The target is a phage protein from Gammaproteobacteria, and the site on it is a mostly helical surface with adjoining loops.

Target sequence: MTDQQDDFMTEETLIETVKNQIEDGSPVAVKETLMRLVMTGNPREDAIEMMACALAVEVFDVMKNGAEFNQKRYKENLESLPDMSFMGDE

Starting nanobody sequence: EVQLVESGGGLVQPGGSLRLSCAASDYISNLLFVGWYRQAPGKGREFVAAIFNDGGTDYADSVKGRFTISRDNSKNTVYLQMNSLRAEDTAVYYCAALETIPVPSTYWGQGTQVTVSS

Co-folded model of the target and the binder:
């Protein structure tokens, strides 16, 4: 995403955040995405990792650029999974 | 809703130190990160430092080694210790936070002025 540093605040922290969103049931798109990915053949752990990548895009934008959290883009990127093109070329 | 209030800004000579505080109205443990940003007159707002709920920290290159971000969960407060201040550090400093549950939301404080001048 960015090549400045890094952040990837820990992958573990992003994954834990997605798990907390799933448990909380909010945003609804998170739980719906998990169900869809699992039902279409992705192991749960892999699905959560892909969803953490979608969260990472938004967290990076907020942190590095001072942006507002883009809830619409988060939802759209979750809905596009397993297509990961929102990550760009890595 | 989280409210953030910055304090600790002021006038200081080059080479001096200040400690900024960002007090949160709610538990900072619910926040994925708290960060400091600054905006000098006529410039865009720039990232300064952030601290994550797991304790990880990140700094802009321009402040590494001079600024330290920390937090005290018992006081619901995040601090920015600024040492070896330079004229180019003059700006309004804002704290901001990201909450990811129940709905991802960003919150901003109103800012505190830091002026580094002889």
């Amino acid at each position: 995403m960015t090549d400045q540093q890094d952040d990837f605040m820990t992958e573990e922290t992003l994954i834990e955040t997605v798990k907390n969103q799933i448990e909380d049931g909010s945003p609804v798109a998170v739980k719906e995405t998990l169900m869809r990915l699992v039902m279409t053949g992705n192991p749960r752990e892999d699905a959560i990792e892909m969803m953490a990548c979608a969260l990472a895009v938004e967290v990076f934008d907020v942190m590095k650029n001072g942006a507002e959290f883009n809830q619409k883009r988060y939802k759209e990127n979750l809905e596009s999974l397993p297509d990961m093109s929102f990550m760009g070329d890595e | 809703e989280v409210q953030l209030v910055e304090s600790g800004g002021g006038l200081v000579q080059p080479g001096g130190s200040l400690r900024l505080s960002c007090a949160a109205s709610d538990y900072i443990s619910n926040l994925l990160f708290v960060g400091w940003y600054r905006q000098a007159p006529g410039k865009g707002r720039e990232f300064v430092a952030a601290i994550f709920n797991d304790g990880g920290t990140d700094y802009a290159d321009s402040v590494k080694g001079r600024f330290t971000i920390s937090r005290d969960n018992s006081k619901n407060t995040v601090y920015l210790q600024m040492n070896s201040l330079r004229a180019e550090d003059t700006a309004v400093y804002y704290c901001a936070a990201l909450e990811t549950i129940p709905v991802p939301s960003t919150y901003w404080g109103q800012g505190t002025q830091v002026t580094v001048s002889s």

Residues are numbered sequentially along each chain. The site combines nonpolar side chains, including Val59, Val62, Met63 and Phe69, with polar ones such as Gln21 and Asp24. All structures and outcomes here come from computation, with no laboratory measurement behind them. Each mutant is built from and compared with the template, the best design so far.

Problem: What does L98M, in CDR3, do to the starting design?

Solution: The mutant is about level in silico, so Leu98 stays. Leucine lies against target Val59 and Phe69, and methionine keeps both while reaching Val62. The patch seems to accept either nonpolar chain.

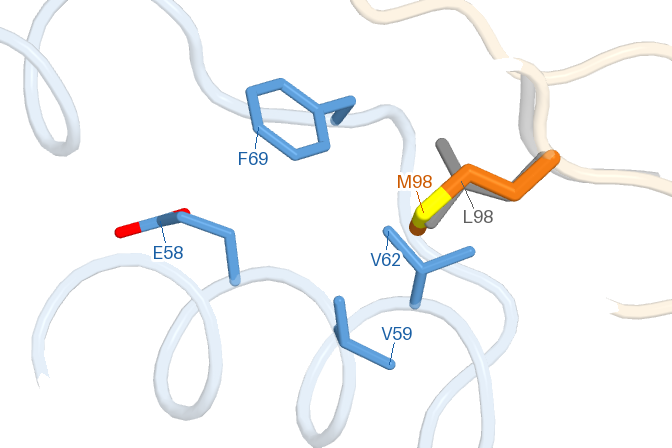
L98M, with the old side chain gray, the new one orange, and target Glu58, Val59, Val62 and Phe69 blue. Only one of the repeated predictions is pictured each time, with dashes for its possible hydrogen bonds; the description keeps to bonds found in a majority of the models.

Problem: How does a charged swap at the same position, L98R, fare?

Solution: It underperforms severely in silico. No reliable binding arrangement is predicted, probably because arginine brings a charge to where leucine meets the nonpolar target Val59 and Phe69.

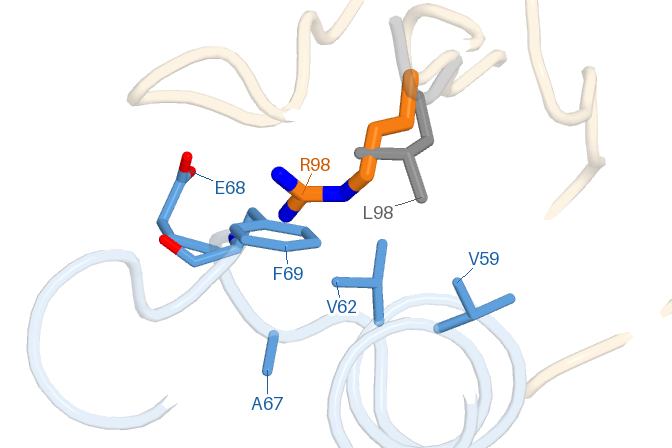
L98R laid onto the template's pose, near target Val59, Val62 and Phe69.

Problem: What follows from D54S in CDR2?

Solution: This mutant outperforms the template in silico and replaces it. Asp54 hydrogen-bonds to target Thr13, whereas serine only grazes Thr13 and Phe8. Perhaps stripping water from the aspartate's charge costs more than its bond returns.

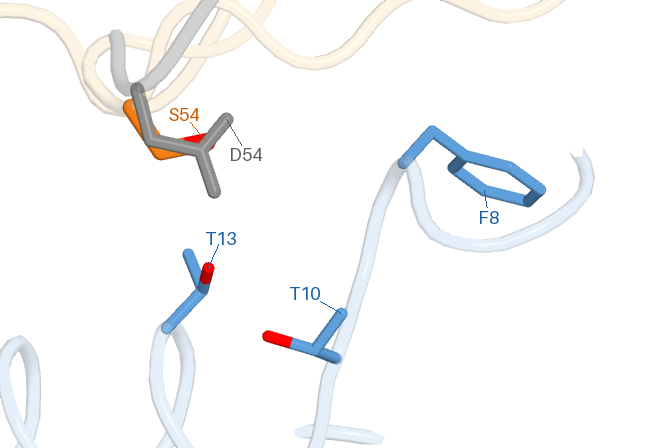
D54S beside target Phe8, Thr10 and Thr13.

Problem: What happens with P102R in CDR3?

Solution: In silico, it underperforms. Both side chains merely skim target Ser26 and Pro27, but with arginine, binder Ile101 loses its contact with target Asp24. Proline's rigid ring may help by shaping the loop.

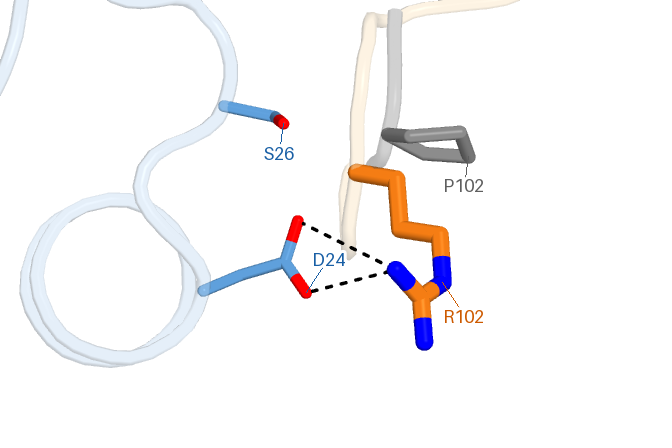
P102R near target Asp24 and Ser26.

Problem: And what of P104E, at the other CDR3 proline?

Solution: The swap underperforms in silico. Glutamate preserves proline's contacts with target Pro27 and Phe69 and its backbone hydrogen bond to Gln71, while adding a bond to Gln21 and contact with Tyr74. These contacts do not explain the decline, though lost rigidity might.

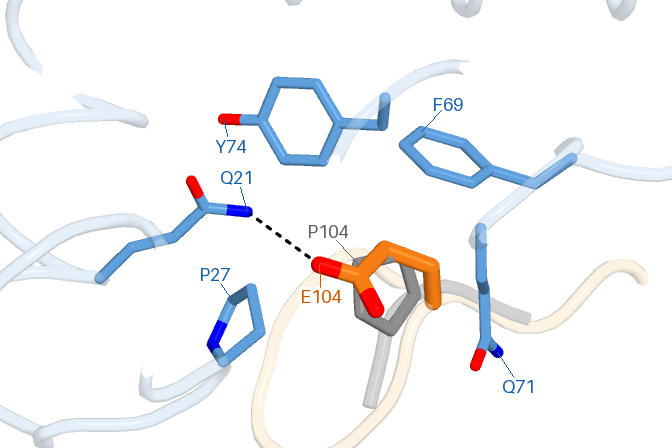
P104E among target Gln21, Pro27, Phe69, Gln71 and Tyr74.

Problem: How does T106V, trading a hydroxyl for a methyl in CDR3, compare?

Solution: Valine outperforms threonine in silico and joins Ser54 in the template. A hydrogen bond to the backbone of target Phe69 gives way to packing against Val62 and Glu68. A compact nonpolar group apparently suits this spot.

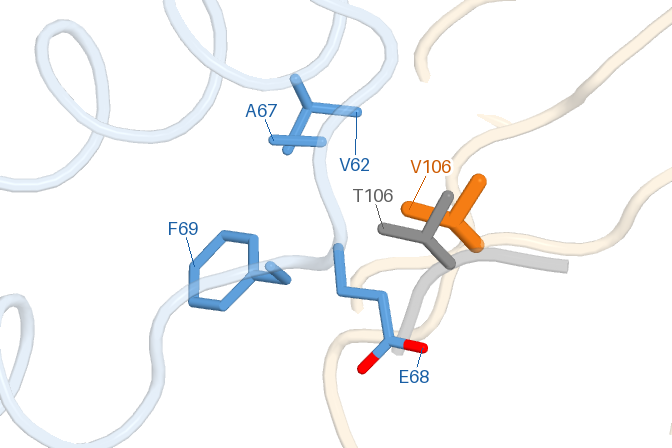
T106V with target Val62, Ala67, Glu68 and Phe69.

Problem: What comes of G56I/P102F, spanning CDR2 and CDR3?

Solution: The pair underperforms by a wide margin in silico. Gly56 only brushes target Phe8, while isoleucine rests against Met9 and Thr10. Phe102, like proline, makes little contact. Binder Ser54 gains a hydrogen bond to target Thr13, but binder Phe52 loses target Phe8, and binder Ile101 loses target Gln21 and Asp24. Either swap could be distorting its loop.

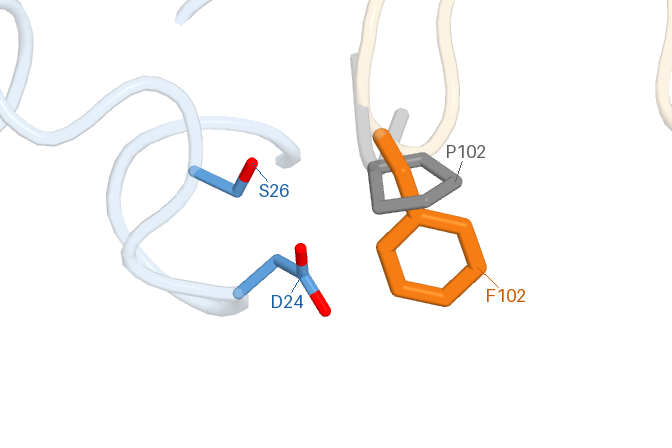
P102F near target Asp24 and Ser26.

Problem: Suppose two CDR3 side chains grow, as in I101F/V106I?

Solution: The mutant greatly underperforms in silico. Ile106 meets the same target residues as valine. Phe101 keeps target Asp24 but gives up Gln21, which also loses its hydrogen bond to the backbone of binder Thr100. That casts suspicion on Phe101, although neither swap is tested alone.

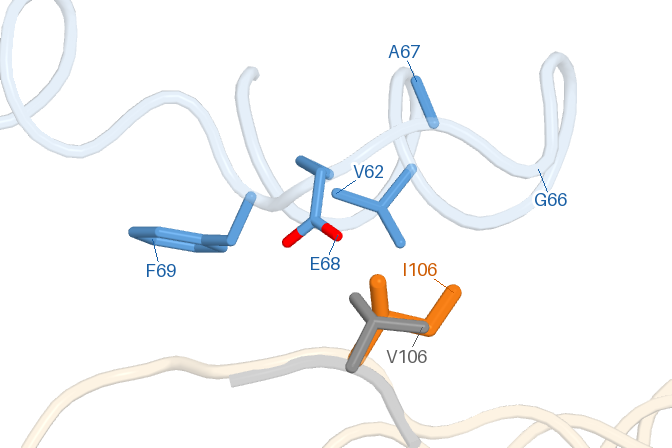
V106I beside target Val62, Glu68 and Phe69.

Problem: Turning to CDR1, what does L32P do?

Solution: It underperforms heavily in silico. Leu32 touches target Val59, while the proline mutant cannot be placed with confidence. Proline has less reach and restricts the backbone, and either property might be responsible.

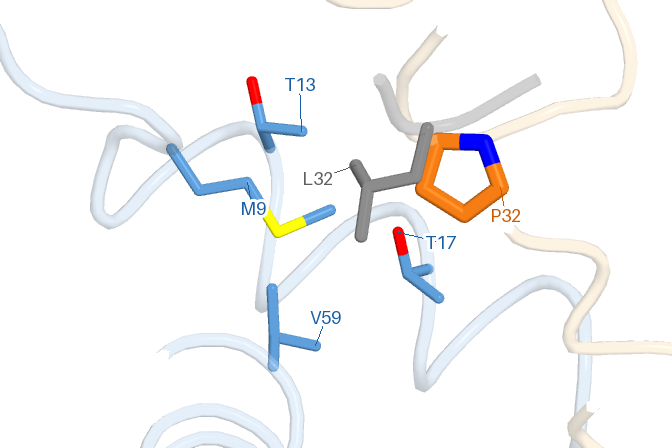
L32P with target Met9, Thr13, Thr17 and Val59.

Problem: What about proline in CDR3, through L98P?

Solution: In silico this mutant underperforms drastically, and its position on the target is uncertain. Proline probably cannot cover target Val59 and Phe69 as leucine and methionine do, and it may bend the base of the loop.

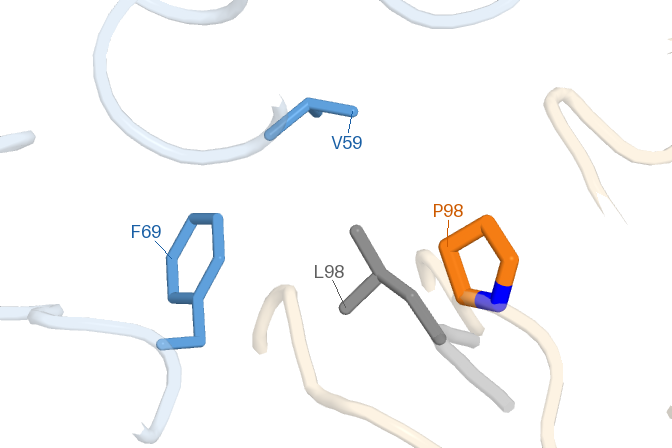
L98P next to target Val59 and Phe69.

Problem: Back in CDR1, how does L32M compare?

Solution: Methionine underperforms leucine in silico. It retains target Val59 and adds Leu14 and Thr17, so the contacts offer no clear cause. Leucine's branched shape may simply fit better.

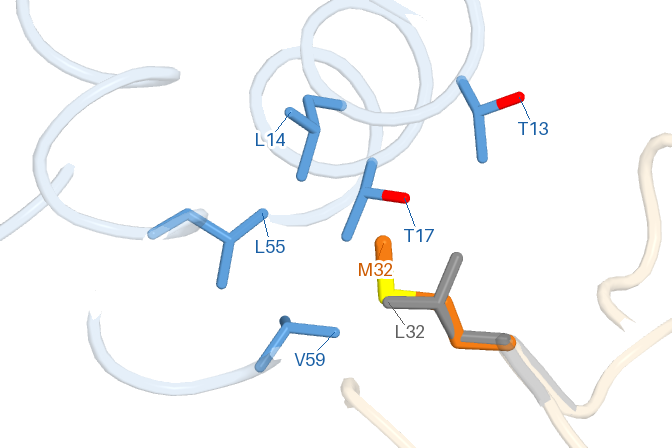
L32M among target Thr13, Leu14, Thr17, Leu55 and Val59.

Problem: What is the effect of F33S/T57V, in CDR1 and CDR2?

Solution: Together they underperform sharply in silico, yielding no dependable model of the complex. Phe33 covers target Val59, Val62 and Met63, whereas Thr57 hardly reaches target Phe8. Losing the aromatic ring is the likelier cause, but the pair cannot establish that.

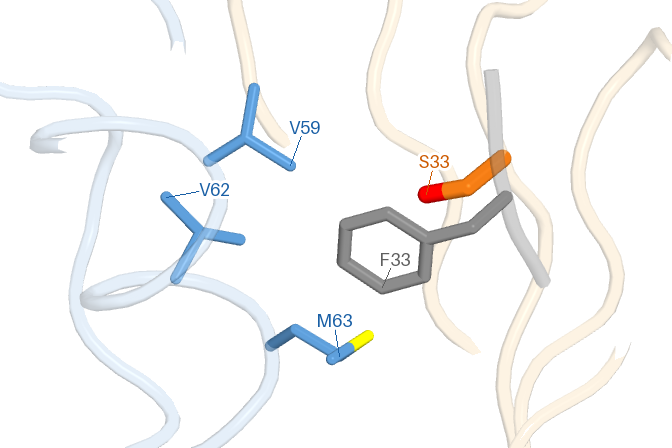
F33S facing target Val59, Val62 and Met63.

Problem: How does the CDR3 swap V106Y turn out?

Solution: It underperforms the template in silico. Tyrosine stays against target Val62 but exchanges Glu68 for Gly66. Its large ring may sit less comfortably here than compact valine.

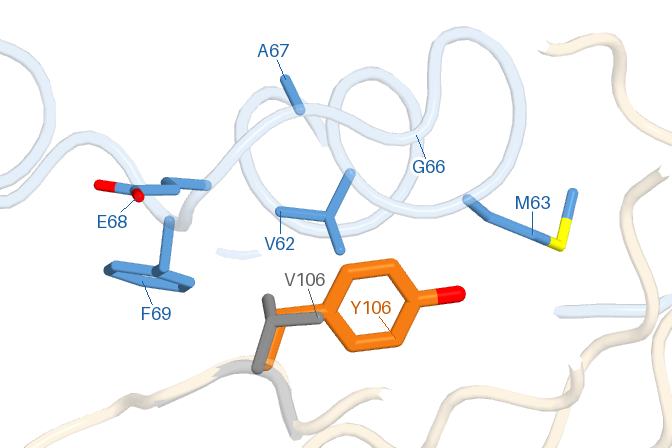
V106Y near target Val62, Gly66 and Glu68.

Problem: What do two CDR2 swaps, F52A/D58E, produce?

Solution: The mutant outperforms in silico and becomes the template. Phe52 spans target Phe8, Met9, Val59 and Met63, of which alanine keeps only Phe8. Glu58 retains aspartate's contacts with target Phe8 and Met63 but lacks its salt bridge to Lys64, and binder Ala50 loses target Met63.

In return, binder Leu32 reaches target Met9, binder Phe33 reaches target Phe8, and binder Tyr37 gains a hydrogen bond to the backbone of target Val62. The surfaces seem to settle differently, though this mutant alone cannot assign the credit.

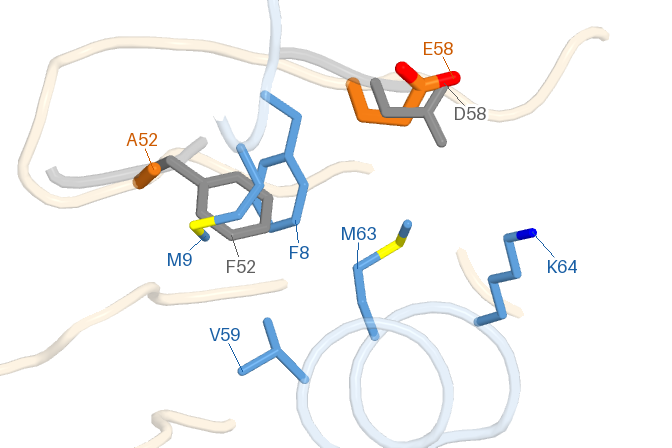
F52A/D58E with target Phe8, Met9, Val59, Met63 and Lys64.

Problem: What if F33Y adds a hydroxyl to the CDR1 ring?

Solution: Tyrosine underperforms in silico. It keeps target Phe8 and Met63 and hydrogen-bonds to the latter's backbone, but loses Val59 and Val62. Satisfying the hydroxyl may draw the ring off these nonpolar partners.

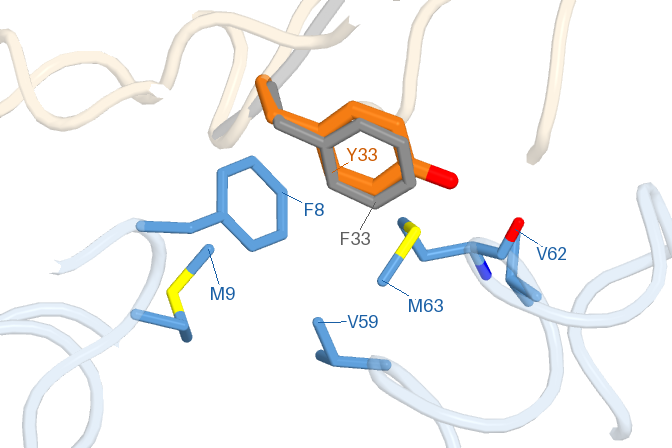
F33Y among target Phe8, Val59, Val62 and Met63.

Problem: With Glu58 in place, what does A52F do in CDR2?

Solution: The reversal underperforms in silico, so Ala52 stays. The ring regains target Val59 and Met63, and binder Ala50 regains Met63, but binder residues 33, 50 and 52 all lose target Phe8, and binder Leu32 loses target Met9. Alanine is therefore preferred in this background, plausibly because it leaves room for that target loop. The separate effect of D58E remains unknown.

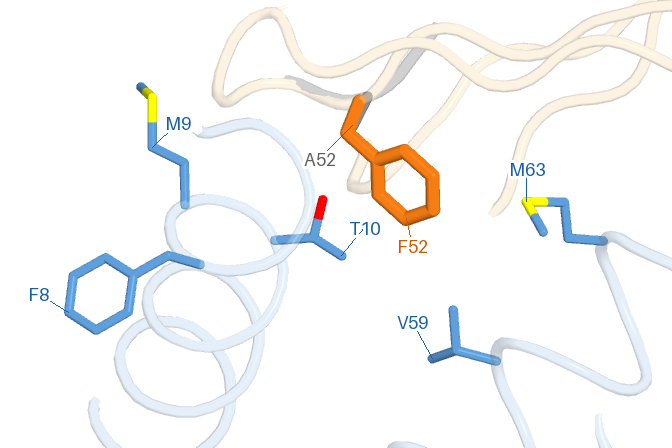
A52F beside target Phe8, Met9, Val59 and Met63.

The best design overall carries F52A/D54S/D58E/T106V and far outperforms the starting nanobody in silico, with a confidently predicted interface.

Final sequence: EVQLVESGGGLVQPGGSLRLSCAASDYISNLLFVGWYRQAPGKGREFVAAIANSGGTEYADSVKGRFTISRDNSKNTVYLQMNSLRAEDTAVYYCAALETIPVPSVYWGQGTQVTVSS

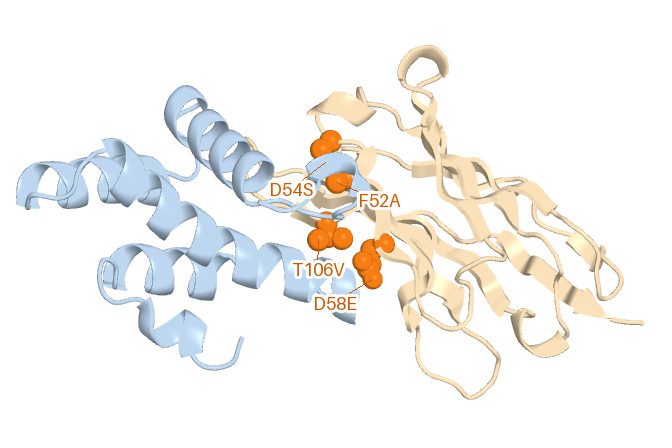
The final complex, with the target pale blue, the binder pale orange and the side chains changed from the start as orange spheres.

The predictions favor a binder that covers target Val59, Val62, Met63 and Phe69 with well-fitted nonpolar side chains: leucine at 32, phenylalanine at 33, leucine or methionine at 98, and valine at 106. Framework Tyr37, Phe47 and Trp108 extend the modelled interface but are untested. In CDR2, the preference is for uncharged serine at 54 and, alongside Glu58, a small alanine at 52 that appears to admit target Phe8 and Met9. In CDR3, it is for keeping Thr100 and Ile101 against target Gln21, with prolines at 102 and 104.

The predictions argue against arginine at binder position 98, proline at 32 or 98, tyrosine at 33, and aromatic bulk at 52 or 106. They also discourage adding contacts for their own sake, since a new hydrogen bond here can come with a poorer design.